User: The target is an ABC transporter ATPase from Flavicella, possibly just one domain of it.

Target sequence: MRLNKEIMVTDYKTFPEDAKVWVFPSEKKIYKHEIEELEEKLTAFISKWTKNKENFEATFTIQYNRFIVIFASSEITISTETTNELINFIISLQTEYETELMDKMNPCFKQGQYVQYKDLKEFKKLIKDKAVNKKNIVFDNTITNKFEFENYWEVPASESWYGNLFK

Starting minibinder: SSSSSSSSKKRKKKYQKRRAERHLILQLFQAIQQPVEERIEEAASDANSDDRSEEVAELIELIQQLRRQYQLGLSELDQPPLP

Predicted starting complex, target first:
Amino acid sequence: MRLNKEIMVTDYKTFPEDAKVWVFPSEKKIYKHEIEELEEKLTAFISKWTKNKENFEATFTIQYNRFIVIFASSEITISTETTNELINFIISLQTEYETELMDKMNPCFKQGQYVQYKDLKEFKKLIKDKAVNKKNIVFDNTITNKFEFENYWEVPASESWYGNLFK
Amino acid sequence: SSSSSSSSKKRKKKYQKRRAERHLILQLFQAIQQPVEERIEEAASDANSDDRSEEVAELIELIQQLRRQYQLGLSELDQPPLP
Repeated sequence: MRLNKEIMVTDYKTFPEDAKVWVFPSEKKIYKHEIEELEEKLTAFISKWTKNKENFEATFTIQYNRFIVIFASSEITISTETTNELINFIISLQTEYETELMDKMNPCFKQGQYVQYKDLKEFKKLIKDKAVNKKNIVFDNTITNKFEFENYWEVPASESWYGNLFK
Repeated sequence: SSSSSSSSKKRKKKYQKRRAERHLILQLFQAIQQPVEERIEEAASDANSDDRSEEVAELIELIQQLRRQYQLGLSELDQPPLP
């Protein structure tokens, strides 16, 4: 019997447009049996991260079996120390799951129903071989706020910072 | 309450400007990294011993360190000004 989780893990849509966003693209696909465990860890981290911080709300979503996306809303500037708590947690996940999560420049792109993760050298080879073109959807994992997440996270490759690779 | 049209438009323009600046910086990192990656491939195929592979490896580490520092600071660059 599977336990139902609290709805808060899906509530990022209620956050304001200027809410902070961090996208952590996993080099390895996050499989279904790992997602439930990962959600528990993220829920526990968010609970601890927001505890005793006034007017600081946070949540997460896991997208495409690959992206850990963190949202935070605060009335005051989110401190470097608070950001480092998140980064240290993500580093611990990198170790536990033996995957890169911190490189936002490695291309992630849609290929059919799946999201591929490549290093930049492999991506350039795919472009040269015409396996990827300028109309393919890529993910800009360097976005930093909810407005960008909603409007500029998934874009045609020609409209991304990879656009200069398509001549 | 607030003048949502003016405040929202100013915030949208700020984010779009920062996105364009970020894209330029990322393209600069890409442009620097490509020649260094080509030097690694040349060094790996060279049977003759020399110190070029060590120098290239040190340069790669520096570029990756600078890239990681920039990526970690992205959220701070988009923070609103302090009061």

Reply: None of these binders has been made or tested, so every structure and outcome is a prediction.

User: Would Q33F and I63R be expected to help or hurt the interaction with the target?

Reply: Help, by prediction, and this variant becomes the parent sequence. Neither binder position touches the target consistently, before or after. Elsewhere, binder Tyr15 moves from the target's Asn145 and Phe147 to Asp140 and Glu148, but the contacts don't explain the gain.

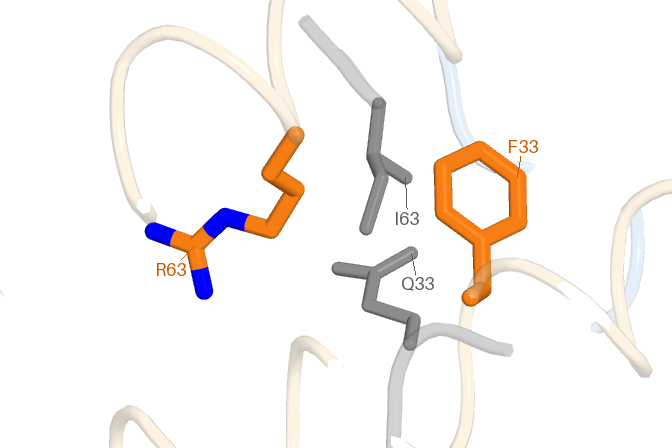
Q33F and I63R, with the old binder laid onto the new pose, old side chains gray and new ones orange; target residues, blue in close-ups, are too distant to appear. The close-ups each come from a single predicted structure, whose polar contacts are dashed; some don't hold up in repeat predictions, and the text doesn't count them.

User: Claim: the Y15K, Q27I variant is a better binder than the parent sequence. Agree or disagree?

Reply: Disagree; it is predicted to bind far worse, with no reliable pose. Binder Tyr15 hydrogen-bonds to the target's Asp140 and rests on Glu148 and Tyr152, while binder Gln27 lies against target Trp161. Losing the ring at 15 or the polar group at 27 could be responsible.

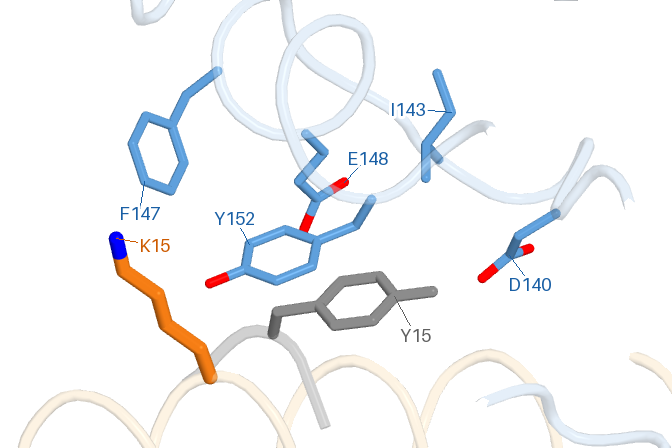
Y15K near target Asp140, Phe147, Glu148 and Tyr152.

User: Determine whether predicted binding rises after Y15H, R22K and Q79D.

Reply: No, it stays about flat, so the parent stands. Binder His15 trades tyrosine's contacts for the target's Phe147. Lys22 keeps arginine's salt bridge to target Glu148 but loses its hydrogen bond to the Thr142 backbone. Asp79 gives up target Ile78 and pairs with Lys20. Gains and losses may cancel.

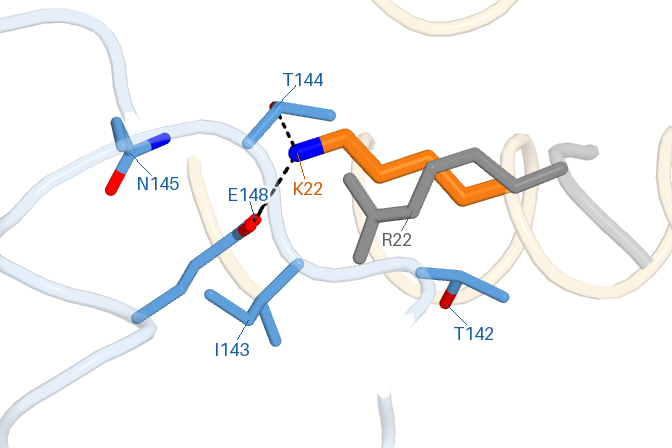
R22K beside target Thr142, Thr144 and Glu148.

User: How do R22Q and L26I alter the way the binder recognises the target?

Reply: Predicted recognition worsens. Binder Gln22 still hydrogen-bonds to the target's Thr142 but, being neutral, cannot form the Glu148 salt bridge. Ile26 stays on target Met105 and exchanges Thr142 for Trp161. The lost charge is the likelier cause, though the substitutions aren't separated.

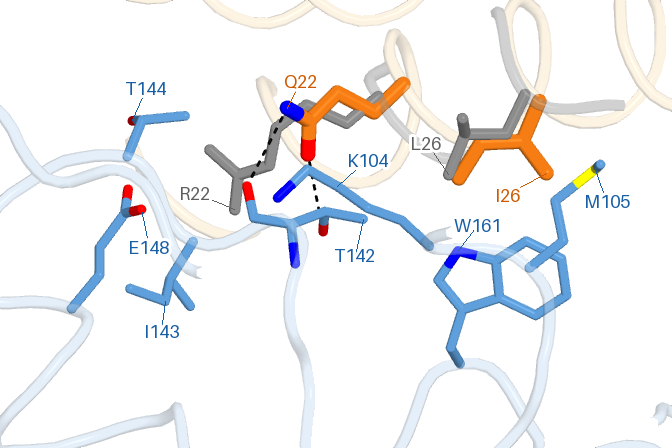
R22Q and L26I among target Met105, Thr142, Glu148 and Trp161.

User: Would R19F with Q27N help or hurt?

Reply: Neither, really, in the predictions, and they aren't kept. Binder Phe19 still touches the target's Ser160 but cannot supply arginine's hydrogen bond to the Glu159 backbone. The shorter Asn27 hydrogen-bonds to target Trp161, where glutamine only rested against it, which may compensate.

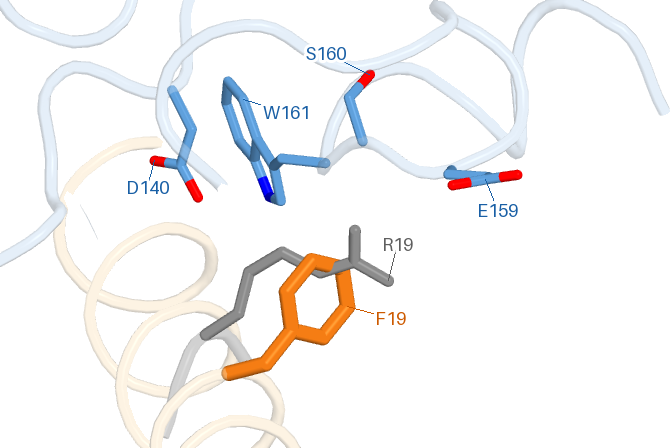
R19F near target Glu159, Ser160 and Trp161.

User: Claim: the R22Q, L72E, S75A variant binds better than the parent. Agree or disagree?

Reply: Disagree; predicted binding is far worse, and the binder has no dependable placement. Besides losing Arg22's charge, it puts a carboxylate where its Leu72 nestles against the target's Thr80, Thr83, Asn84 and Ile87. Ala75 also lacks the hydroxyl for a hydrogen bond to target Trp22. R22Q cost less alongside L26I, suggesting these other substitutions add damage.

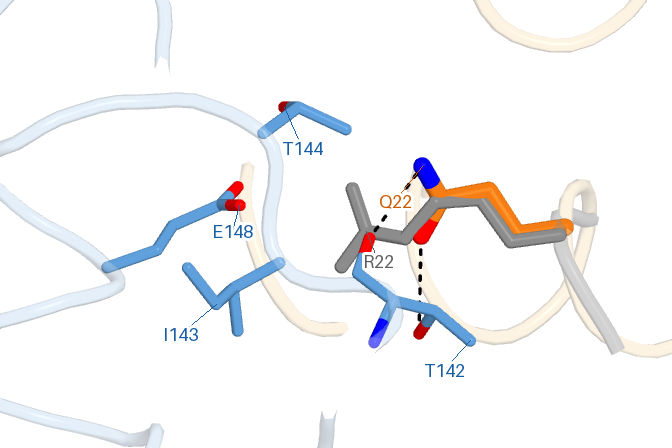
R22Q near target Thr142, Thr144 and Glu148.

User: Determine whether binding rises after Y15H, H23W, Q30H and Q71I.

Reply: Yes, it is predicted to rise, and all four enter the parent sequence. Binder Trp23 keeps histidine's contact with the target's Trp161, adds Ser160 and hydrogen-bonds to Asp140. Ile71 extends from target Ile87 to Met102, a nonpolar pair that suits it. His30 stays on target Met105, while His15 retains only Tyr152. Binder Arg22 also gains a salt bridge to target Asp140. Broader hydrophobic packing plausibly helps, but no single substitution can take the credit.

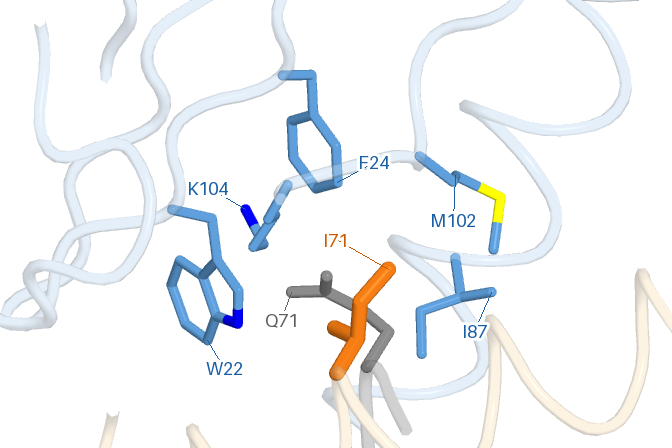
Q71I among target Phe24, Ile87, Met102 and Lys104.

User: How do R67H and R68P alter recognition?

Reply: It worsens in the predicted complex. Binder His67 loses arginine's salt bridges to the target's Glu100 and Asp103. Pro68 still touches target Ile87 but drops the hydrogen bonds to Asn84 and Asn88. Proline may also strain the binder's second helix.

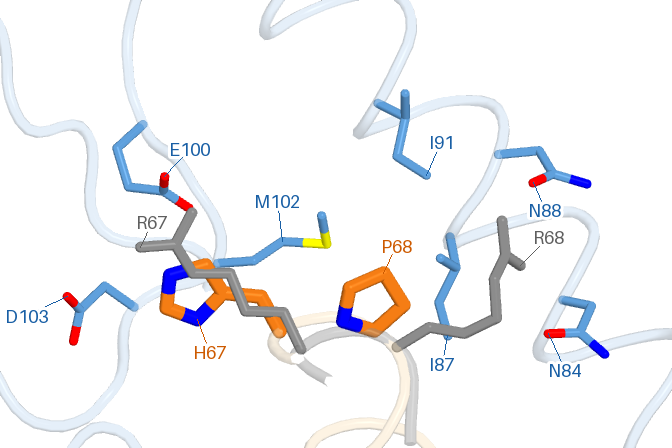
R67H and R68P facing target Asn84, Asn88, Glu100 and Asp103.

User: Would L26A and Y70N help or hurt?

Reply: Neither, really; predicted binding is similar and the parent stays. Binder Ala26 keeps the target's Met105 but no longer reaches Lys104 or Thr142. Asn70 only grazes target Lys104, losing tyrosine's hydrogen bonds to the Met102 and Lys104 backbone. Those contacts appear dispensable here.

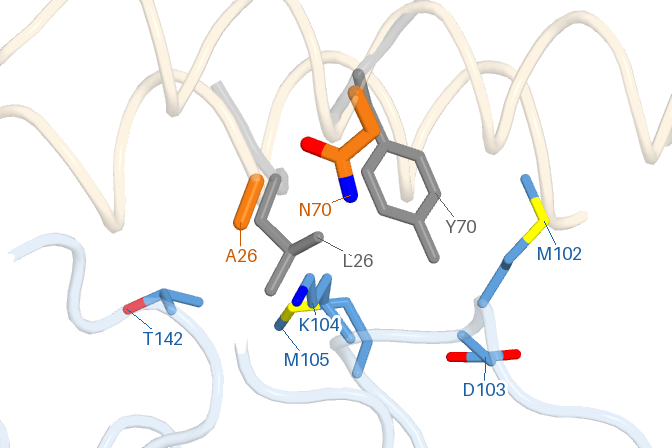
L26A and Y70N near target Met102, Lys104, Met105 and Thr142.

User: Claim: the R18N, Q27D, Q64T variant is the better binder. Agree or disagree?

Reply: Agree, it is predicted to bind better and becomes the parent sequence. Binder Asp27 accepts a hydrogen bond from the target's Trp161, where glutamine merely touched it. Thr64 keeps the contact with target Ile91, and position 18 remains peripheral. Binder His15 gains a hydrogen bond to target Glu148, while Trp23 loses its bond to Asp140. Asn27 also bonded to Trp161 without a net gain, so that bond may not be the whole explanation.

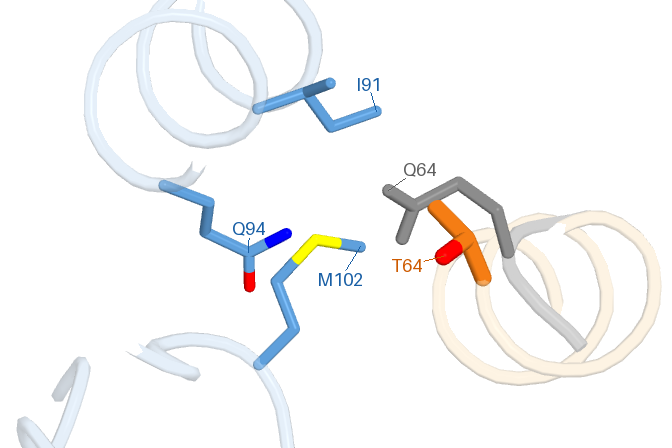
Q64T beside target Ile91, Gln94 and Met102.

User: Determine whether binding rises after R11V, E41D and R67S.

Reply: No, predicted binding falls. Binder Val11 keeps the target's Phe147 but loses Glu17, and the shorter Asp41 misses the salt bridge to target Lys121. Ser67 abandons target Glu100 and Asp103, although binder Arg63 picks up Glu100. This resembles the R67H step, suggesting the acidic pair favors a positive charge at 67.

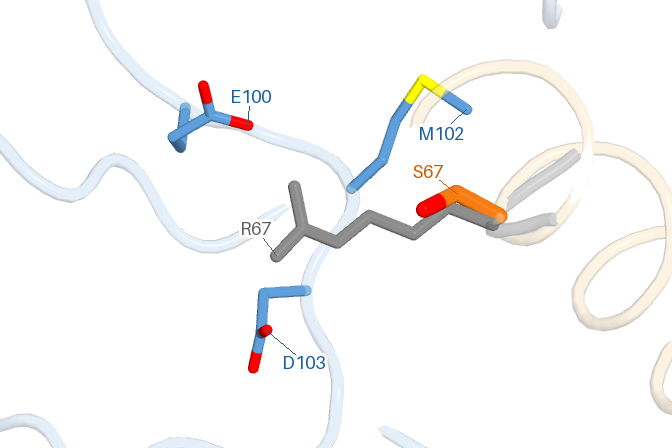
R67S facing target Glu100, Met102 and Asp103.

User: How do D27S, E41R, Y70L and S75N alter recognition?

Reply: Predicted recognition is essentially unchanged, so the parent is retained. Binder Ser27 and Asn75 preserve hydrogen bonds to the target's Trp161 and Trp22, respectively. Leu70 touches target Lys104 without tyrosine's backbone bonds. Arg41 replaces the salt bridge to target Lys121 with neighbouring positive charges, so that bridge seems to matter little, unless a new one between binder Asp78 and target Lys20 offsets it.

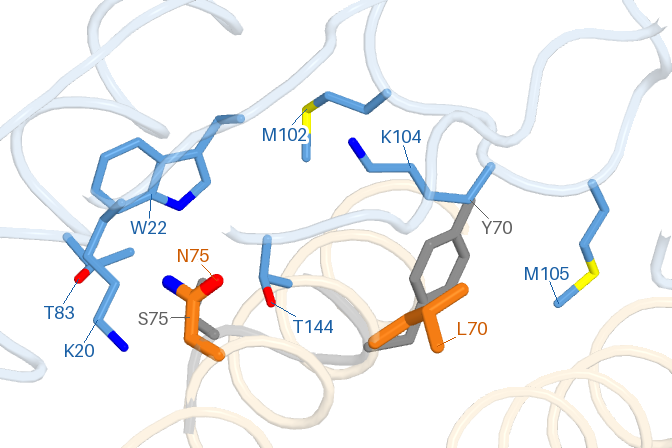
Y70L and S75N near target Lys20, Trp22, Met102 and Lys104.

User: Would R68M, L72M, L74M and Q79W help or hurt?

Reply: Hurt, according to the predictions. Binder Met72 and Met74 keep the leucines' partners, but Met68 trades hydrogen bonds to the target's Asn84 and Asn88 for contact with Ile91. Trp79 leaves target Thr77 and Ile78 for Asp18, Asn145 and Phe147, and binder Asp78 loses target Thr144. The new nonpolar contacts apparently don't repay the lost hydrogen bonds.

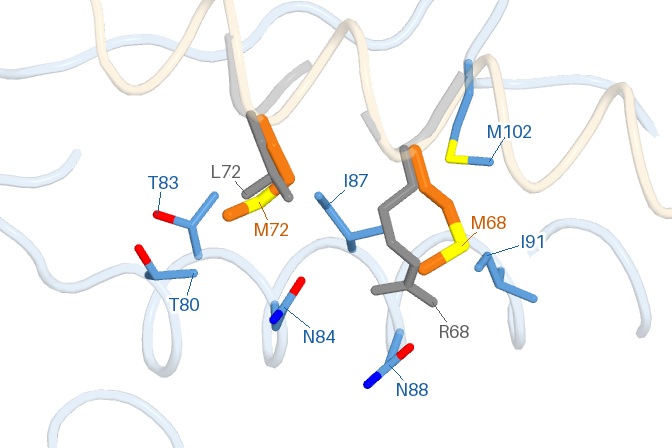
L72M and R68M along target Thr80, Asn84, Ile87 and Asn88.

User: Claim: the R22E, L72S, E76S variant beats the parent. Agree or disagree?

Reply: Disagree; it is predicted to bind far worse, with no trustworthy pose. Binder Glu22 would probably repel the target's Asp140 and Glu148, both partners of arginine. Ser72 is small and polar where leucine covers target Thr83 and Ile87. Binder Glu76 hardly engages the target, making it the least likely cause.

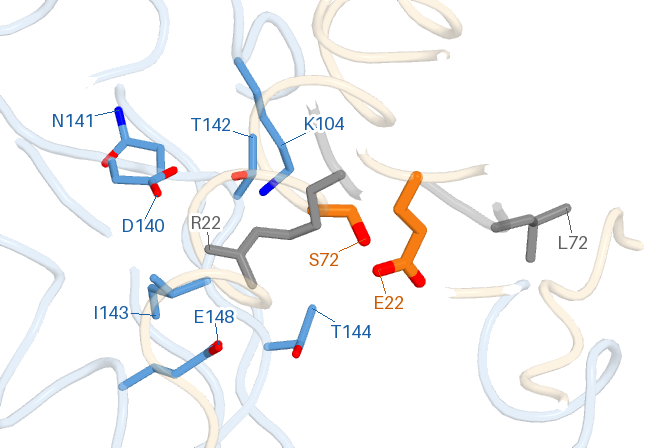
R22E and L72S laid onto the earlier design's pose, with target Asp140, Thr142 and Glu148.

User: Determine whether binding rises after R11A, D27M and P80L.

Reply: No, it is expected to fall. Binder Ala11, like valine, keeps the target's Phe147 but loses Glu17. Met27 drops the hydrogen bond to target Trp161, and binder His30 loses Trp161 and Leu120. Binder position 80 goes from a glancing contact to none. Loosening around Trp161 may contribute.

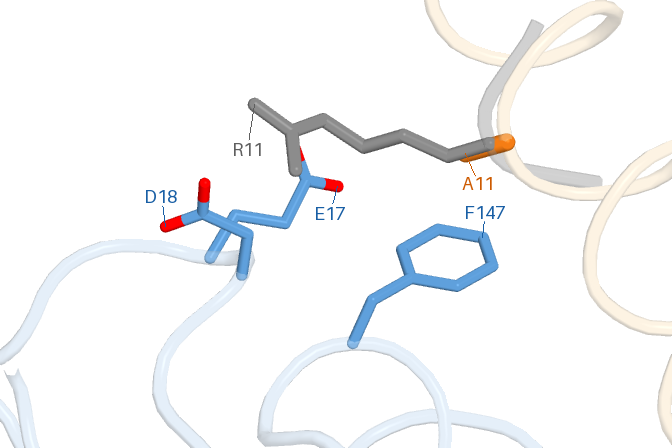
R11A near target Glu17, Asp18 and Phe147.

User: How do R22K and Q79D alter recognition in this parent sequence?

Reply: Predicted recognition worsens sharply. The pose shifts, binder Lys22 and Asp79 find no lasting partners, and binder Asp27 and His30 lose the target's Trp161. Both substitutions were tolerated alongside Y15H in an earlier parent. Binder Arg22 now bridges target Asp140 as well as Glu148, a network that lysine's single amino group may be unable to hold.

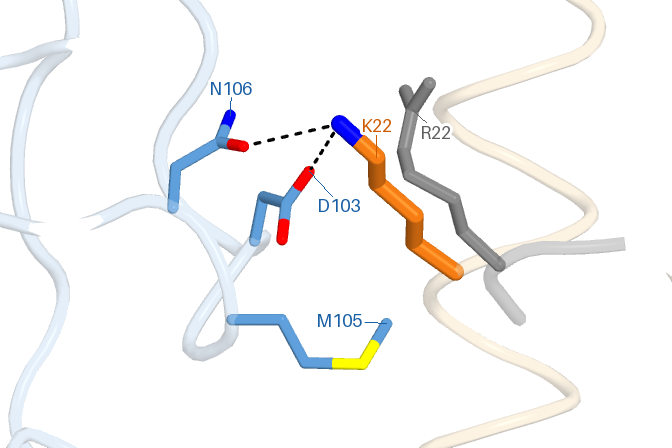
R22K, with the old binder laid onto the new pose, near target Asp103, Met105 and Asn106.

User: Would S7L, E21K and E54A help or hurt?

Reply: Neither, really; predicted binding holds level and they aren't kept. None of these binder positions engages the target consistently with either side chain, which fits the lack of effect.

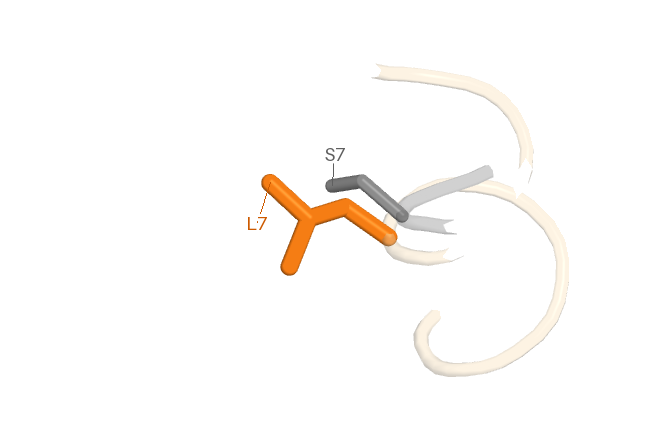
S7L, with no target residue near enough to draw.

User: Which design is best overall, and what does this target want from a binder?

Reply: The best carries Y15H, R18N, H23W, Q27D, Q30H, Q33F, I63R, Q64T and Q71I. It is predicted to bind far better than the start, with a confidently modelled interface.

Its sequence: SSSSSSSSKKRKKKHQKNRAERWLILDLFHAIFQPVEERIEEAASDANSDDRSEEVAELIELRTQLRRQYILGLSELDQPPLP

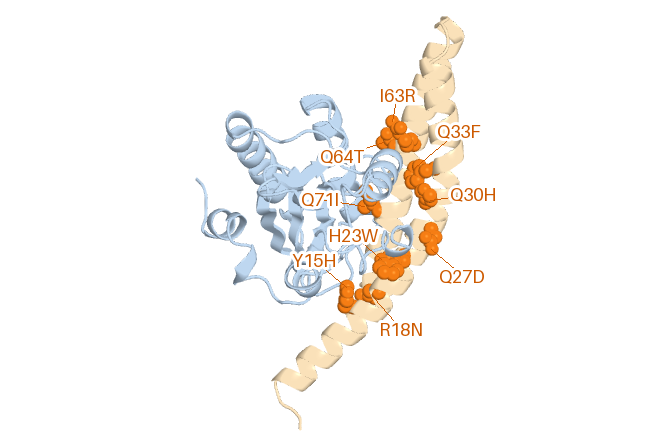
The final complex, target pale blue and binder pale orange, with side chains that differ from the start as orange spheres.

On the binder's first helix, the predictions favor arginine at 22, bridging the target's Asp140 and Glu148 and bonding to Thr142. Around target Trp161, they favor binder Trp23, His30 and a short polar residue at 27. Binder Arg11 and a ring at 15 cover the region of target Phe147 and Tyr152.

On the second helix, they favor nonpolar Ile71 and Leu72 against target Ile87, Arg67 facing target Glu100 and Asp103, and Arg68 bonding to target Asn84 and Asn88. Just beyond, binder Gln79 holds target Thr77 and Ile78. Binder positions 19, 26, 41 and 70 appear more forgiving.

The predictions argue against neutral or acidic residues at 22, and against lysine there in the later parent. They also disfavor polar residues at 72, nonpolar ones at 27, and removing arginine from 11, 67 or 68. Because every step combines substitutions, each of these preferences is an inference.